# Mutating an antibody Fv against a phosphopantetheine-binding protein

## The starting design

The starting design is an antibody Fv whose heavy and light chains both rest on the target, a phosphopantetheine-binding protein. All structures and binding changes here are computed from predicted interfaces, not measured.

Target sequence: MNSPWDPRFEALMRAALRLLEPDEPLLPDLPTTDYGLDSLAMVELLLGIEETYGIWIPDDVVEPGLFATPEMLWNTVAELCGSDSSSMT

Starting design: VH: EVQLVQSGAEVKKPGASVKVSCKASGYTFTKHIHHWVRQAPGQGLEWIGGIYPGDGVTKYRQKFQGRVTMTADTSTSTVYMELSSLRSEDTAVYYCARLKFYDSGGRFSTVLGVWGQGTLVTVSS VL: DVQVTQSPSSLSASVGDRVTITCRSSQSSPFVDSDSLLSWYLHKPGKAPQLLIYEASTRASGVPDRFSGSGSGTDFTLTISSLQPEDFATYYCMQLWSGIPTFGQGTKVEIK

This is the structural model for those sequences.
């Protein structure tokens, strides 16, 4: 299955998930806390995202569930970057 | 489709304020960062600031800090930029713009890809 | 405090000429490939800026083949391989840093 995000996001996630092995796939629904994502890694991940994608991450989107899986974080990042989501709301 | 439509031209005297509107359509307004950029005659493009309508948080270029206020009205999907204590050098065309995501086969890039038509603000004594 | 410097500030050229415009960023990021956040815009008076190139080298949809971008790190180039009458305009590079757009000073291209 192809990754739903670009390679730079994958690199950022792998740097933050210290317990994910290099040959282990970064699954979209991977439970990040089981793979070593702690508070410091979350801050560093957000800073790396802001630099990589040229955005700022608003406070109201930074909630515990944002980091639960890689696809949850990616979907928020893509939306902030100007993806015209197919949101049905 | 995705559009930004700005309010009409303004003529102001030095010391006054101006408030320019930018109405968005064709996307989920509260989930996108919006920017304001101006061009004065004989000058280049200059970023003024940005706003995220979802929480109303703003960032301003330091040069405009204290004179600019950006707001968003989610009920009308409209962002505003108000510039106070106008001077003649504030004469410019003011643009609103939105970030646009390009996904080309897993490549991602962020640009200012959606622009309003521009609003001429003339400050004359 | 990222600064983006364009060169030249203006140039005159004839139809059919090859034109090169350079853009230099004062810094690069250890976390991001600088070319991924570098874009080029065309601006004519009375019109909104038009995206030409994103990711330093990728043409936006509908942009003619004569426009190309290159560079990495801190040095970037826009090339117009065969200048056309409709290409006289002011060109800007722009770089996004942590959500802050920073434009170069612009390069005015005039047809001789």

Numbering is sequential along each chain, and binder residues are labelled heavy or light.

In CDR-H3, heavy Phe101 lies against target Trp74 and Cys81 through Ser83, making a backbone hydrogen bond with Cys81. Heavy Phe108 covers target Asp6 and Trp74, heavy Thr110 bonds to the backbone of target Tyr53, and heavy Arg98 pairs with target Asp84. CDR-H1 and CDR-H2 meet target Ile55, Trp56, Pro58 and Leu80, while the light chain runs along target Glu51 through Gly54 and reaches Arg8. This design is the current lead at the outset.

## Heavy Gly50Leu

Heavy Gly50Leu, in CDR-H2, is predicted to impair binding. The glycine only grazes target Trp56, and there may be no room for leucine beside that ring. The candidate has no reliable pose to confirm this, and it is dropped.

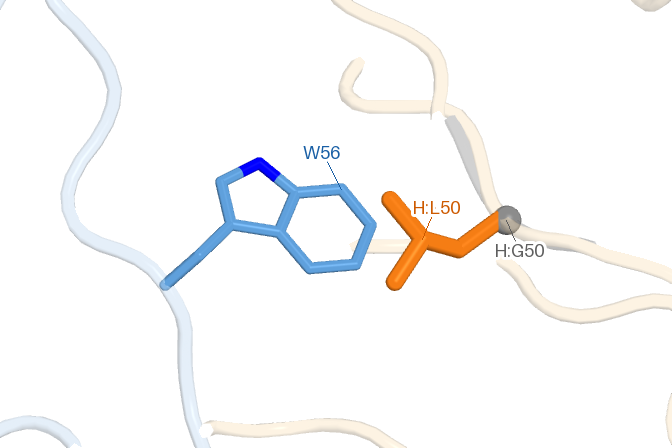
Heavy Gly50Leu laid onto the earlier pose near target Trp56, with the old residue gray, the new orange and the target blue. Here and below, any dashes link polar atoms that lie close in one sampled model; a bond that most other predictions lack is treated as absent in the text.

## Heavy Thr110Phe

With heavy Thr110Phe in CDR-H3, the modelled interaction gets weaker. Threonine hydrogen-bonds to the backbone of target Tyr53 and rests against Cys81. Phenylalanine is bulkier and lacks the hydroxyl, either of which could matter, though its placement is uncertain. Threonine stays.

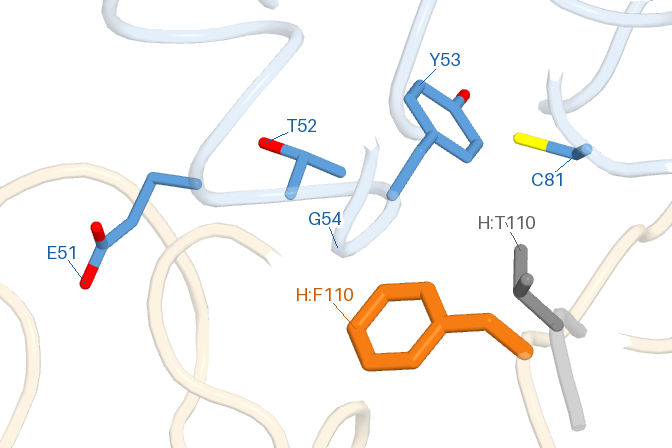
Heavy Thr110Phe among target Tyr53, Gly54 and Cys81.

## Heavy Ile33Thr and light Gly99Ser

Pairing heavy Ile33Thr in CDR-H1 with light Gly99Ser in CDR-L3 weakens the modelled interaction. The isoleucine meets target Ile55 and Trp56, and the glycine bonds backbone to backbone with target Gly54. Threonine offers less hydrophobic surface, while serine might strain the loop. Neither is tested alone, the pose is unresolved, and both are discarded.

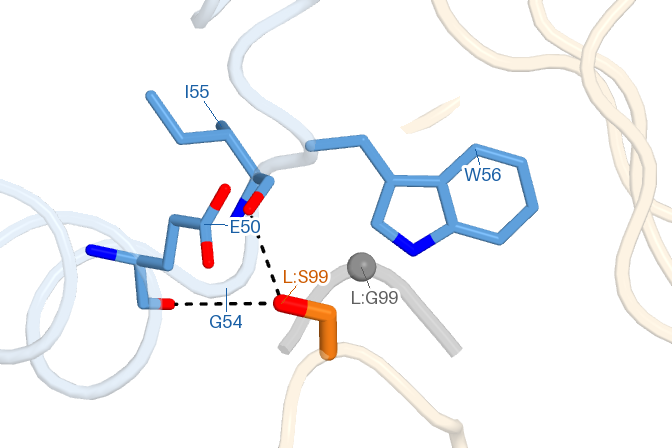
Light Gly99Ser beside target Glu50, Gly54, Ile55 and Trp56.

## Heavy Tyr52Val and Ser109Met

Heavy Tyr52Val in CDR-H2 and heavy Ser109Met in CDR-H3 leave predicted binding about the same. Tyrosine covers target Pro58 and Leu80, whereas valine meets target Trp56 in a shifted pose. Methionine, like serine, only brushes target Arg8. Other contacts rearrange, with heavy Phe101 trading target Trp74 for Ile55, so gains may offset losses. Neither mutation is kept.

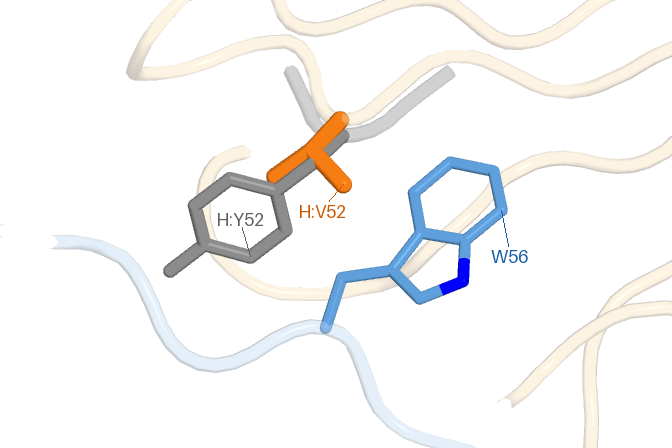
Heavy Tyr52Val near target Trp56, with the old binder laid onto the new pose.

## Heavy Arg98His and light Ser36Glu

Predicted binding hardly changes with heavy Arg98His in CDR-H3 and light Ser36Glu in CDR-L1. In the current lead, the arginine forms a salt bridge with target Asp84 and bonds to the Gly82 backbone, while the serine bonds to target Arg8. Glutamate might offset a lost salt bridge by pairing with that target arginine, but without a trustworthy pose this is speculation. The current lead stands.

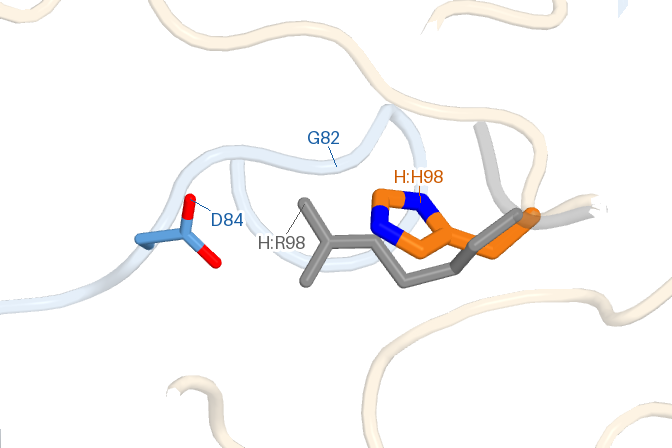
Heavy Arg98His laid onto the earlier pose beside target Gly82 and Asp84.

## Heavy Asp55Thr

The CDR-H2 mutation heavy Asp55Thr is predicted to impair binding. Aspartate sits against target Asp60, so removing a like charge would seem helpful. The contacts do not explain the result, and the candidate cannot be placed with confidence. Aspartate remains.

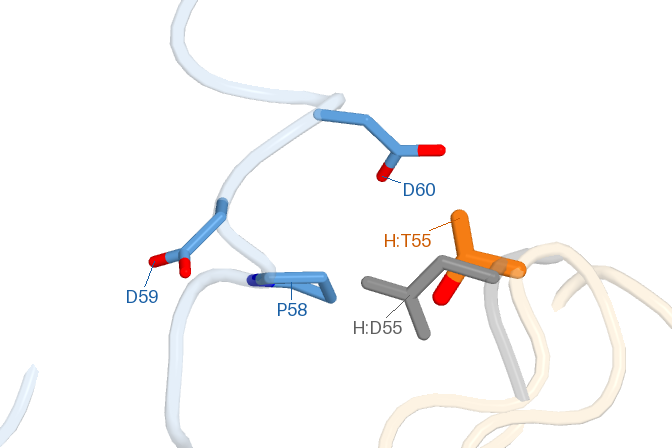
Heavy Asp55Thr near target Pro58, Asp59 and Asp60.

## Light Leu37Ala

Light Leu37Ala, in CDR-L1, leaves the modelled interaction essentially level. Leucine lies on target Tyr53 and Gly54, while alanine makes no lasting contact. The salt bridge from heavy Lys31 to target Glu79 also disappears. However, light Phe31 reaches target Leu12, and heavy Thr110 moves its hydrogen bond from target Tyr53 to Cys81, possibly compensating. Leucine is retained.

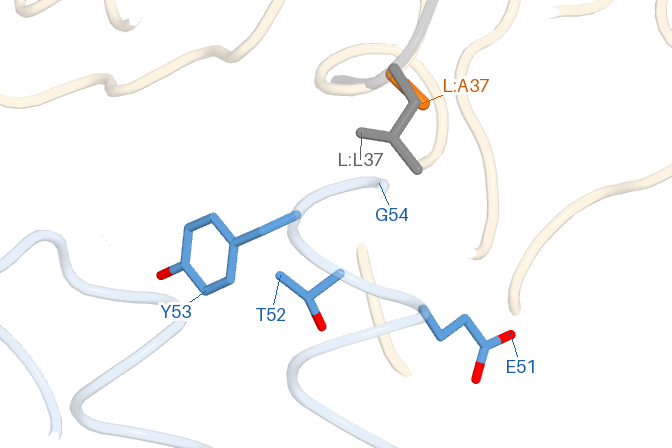
Light Leu37Ala alongside target Glu51 through Gly54.

## Heavy Gly54Val

Heavy Gly54Val in CDR-H2 makes little difference to predicted binding. Both residues merely skim target Asp60, so the added bulk appears to find no useful partner. Some contacts lapse elsewhere, including light Leu37 against target Tyr53, at no evident cost. The mutation is not adopted.

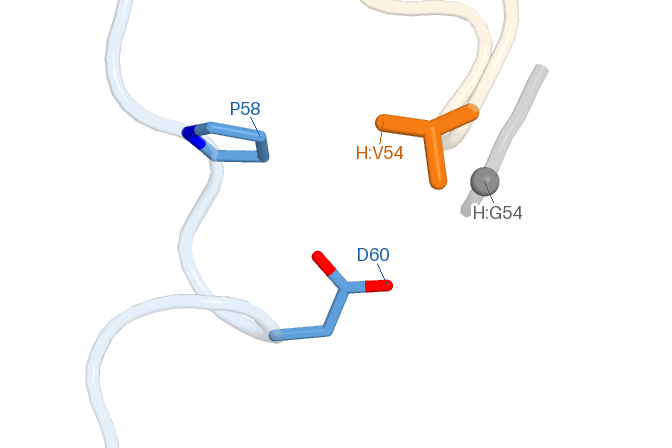
Heavy Gly54Val near target Pro58 and Asp60.

## Heavy Leu99His

The modelled interaction gets weaker with heavy Leu99His in CDR-H3. Leucine lightly touches target Ile55, Leu80, Cys81 and Gly82. A polar ring may suit this largely hydrophobic patch poorly, although no dependable pose shows where histidine goes. Leucine stays.

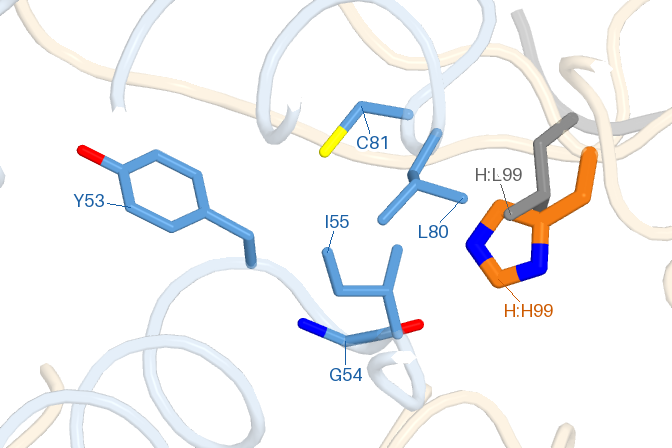
Heavy Leu99His laid onto the earlier pose among target Ile55, Leu80 and Cys81.

## Heavy Phe101Ile and Thr110Phe

Together, heavy Phe101Ile and Thr110Phe in CDR-H3 are predicted to impair binding. They remove the ring lying on target Trp74 and the hydroxyl bonded to target Tyr53, and the resulting pose is uncertain. Because heavy Thr110Phe is unfavorable alone, the isoleucine's own effect cannot be read here. Both are set aside.

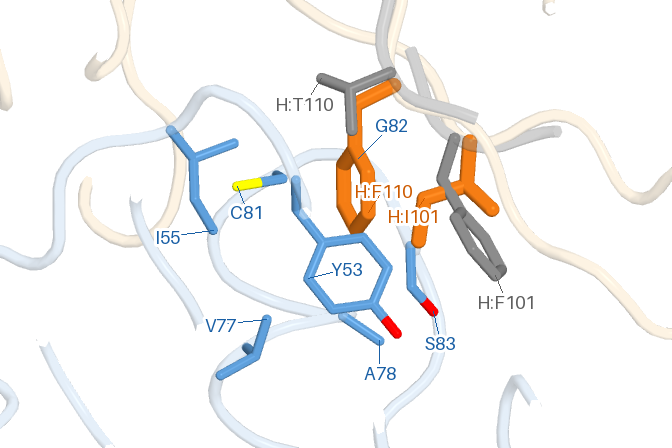
Heavy Phe101Ile and Thr110Phe near target Tyr53, Ala78 and Cys81.

## Heavy Tyr52Ser and light Leu37Asp

Heavy Tyr52Ser in CDR-H2 plus light Leu37Asp in CDR-L1 gives a weaker modelled interaction. The original residues cover target Pro58 and Leu80, and Tyr53 and Gly54, respectively. Earlier candidates tolerate valine and alanine at these sites, suggesting that polarity matters more than lost size. With two mutations and no firm pose, the cause remains open. Neither is carried forward.

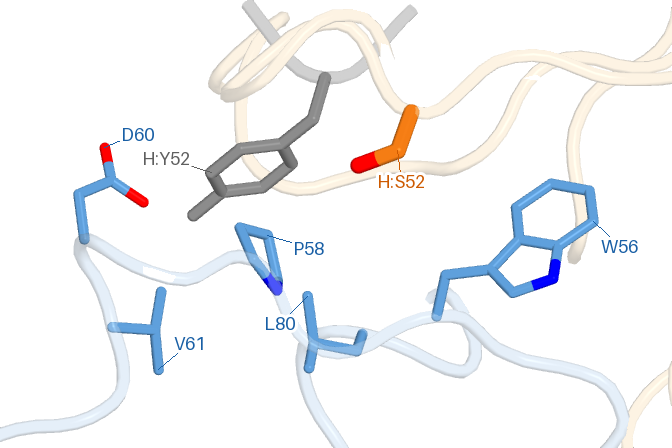
Heavy Tyr52Ser near target Trp56, Pro58, Val61 and Leu80.

## Heavy Arg107Tyr

With heavy Arg107Tyr in CDR-H3, the modelled interaction gets much stronger. Arginine scarcely reaches target Asp6, whereas tyrosine lies against target Pro7 and Arg8. Aromatic rings pair well with proline, and removing a positive charge near the target's arginine may also help.

Light Glu55 gains a salt bridge with target Arg8, and heavy Lys100 a backbone bond with target Cys81. Hydrogen bonds from heavy Phe108 and light Ser36 to target Arg8 are lost, as is the heavy Lys31 salt bridge. This candidate becomes the current lead.

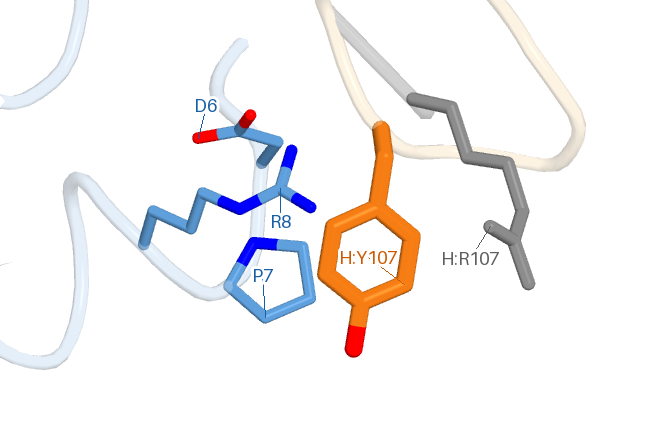
Heavy Arg107Tyr beside target Asp6, Pro7 and Arg8.

## Heavy Tyr102Leu

Heavy Tyr102Leu, also in CDR-H3, is predicted to improve binding greatly. Neither residue makes steady contact with the target, so the contacts offer no explanation. An effect on loop shape next to heavy Phe101 is one possibility. The mutation joins the current lead.

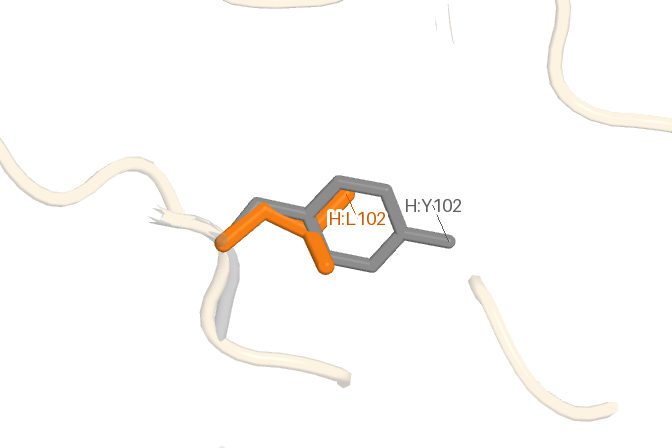
Heavy Tyr102Leu, with no target residue close enough to draw.

## Heavy Gly106Pro

Predicted binding holds about steady with heavy Gly106Pro in CDR-H3. Proline, like glycine, makes only glancing contact with target Asp6 and Pro7. The loop seems to accept a stiffer residue without profiting from it, and glycine is kept.

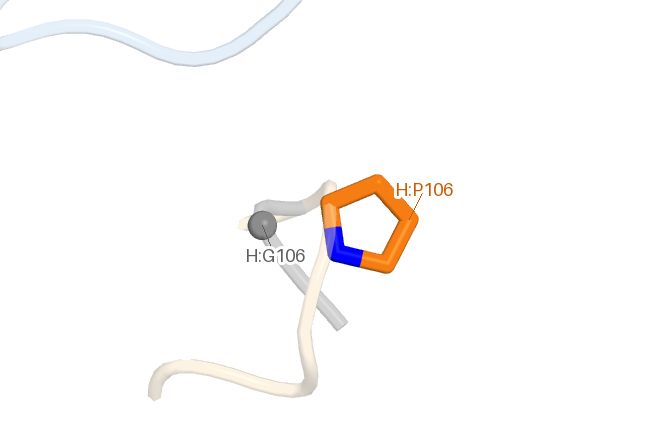
Heavy Gly106Pro, shown without target residues.

## Heavy Val57Gly and light Asp35Pro

Combining heavy Val57Gly in CDR-H2 with light Asp35Pro in CDR-L1 strengthens the modelled interaction. Valine and glycine both just graze target Trp56. The aspartate has no steady partner, while proline brushes target Arg8.

Elsewhere, heavy Ile33 gains contact with target Leu80, and heavy Asp55 bonds to the backbone of target Asp60. Light Phe31 leaves target Gly48 and Glu51 for Arg8, and light Ser29 loses its bond to target Glu51. The loops may be settling differently, though neither mutation can be credited alone. Both are kept.

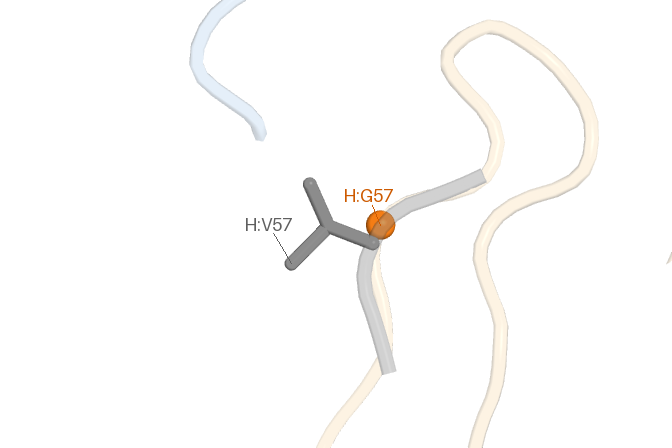
Heavy Val57Gly, with no target residue near enough to show.

## The final design

The best design carries heavy Val57Gly, Tyr102Leu and Arg107Tyr with light Asp35Pro. Its predicted binding is far stronger than the starting design's, and its interface is modelled with confidence.

Final design: VH: EVQLVQSGAEVKKPGASVKVSCKASGYTFTKHIHHWVRQAPGQGLEWIGGIYPGDGGTKYRQKFQGRVTMTADTSTSTVYMELSSLRSEDTAVYYCARLKFLDSGGYFSTVLGVWGQGTLVTVSS VL: DVQVTQSPSSLSASVGDRVTITCRSSQSSPFVDSPSLLSWYLHKPGKAPQLLIYEASTRASGVPDRFSGSGSGTDFTLTISSLQPEDFATYYCMQLWSGIPTFGQGTKVEIK

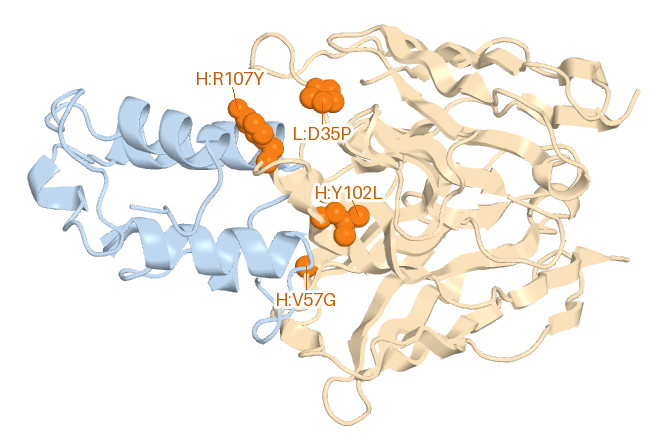
The final complex, with the target pale blue, the binder pale orange and side chains that differ from the start as orange spheres.

## What this target wants from a binder

The predictions favor aromatic residues at the contact points of CDR-H3: heavy Phe101 against target Tyr53, Trp74, Ala78 and Cys81, heavy Phe108 against target Asp6 and Trp74, and heavy Tyr107 against target Pro7 and Arg8. At heavy position 102, which lacks steady contact, leucine is preferred to tyrosine.

Around this core, heavy Ile33, Tyr52 and Leu99 supply hydrophobic surface for target Ile55, Trp56, Pro58, Leu80 and Cys81. Heavy Thr110, heavy Asp55 and light Gly99 hydrogen-bond to the target backbone. Light Glu55 and heavy Arg98 complement target Arg8 and Asp84, though the heavy arginine appears replaceable in one paired candidate. Heavy Gly57 and light Pro35 are favored as a pair.

The predictions argue against bulky residues at heavy positions 50 and 110, histidine at heavy 99 and threonine at heavy 55. More tentatively, since the evidence comes from paired mutations, they discourage small polar or charged replacements at heavy 33, heavy 52 and light 37.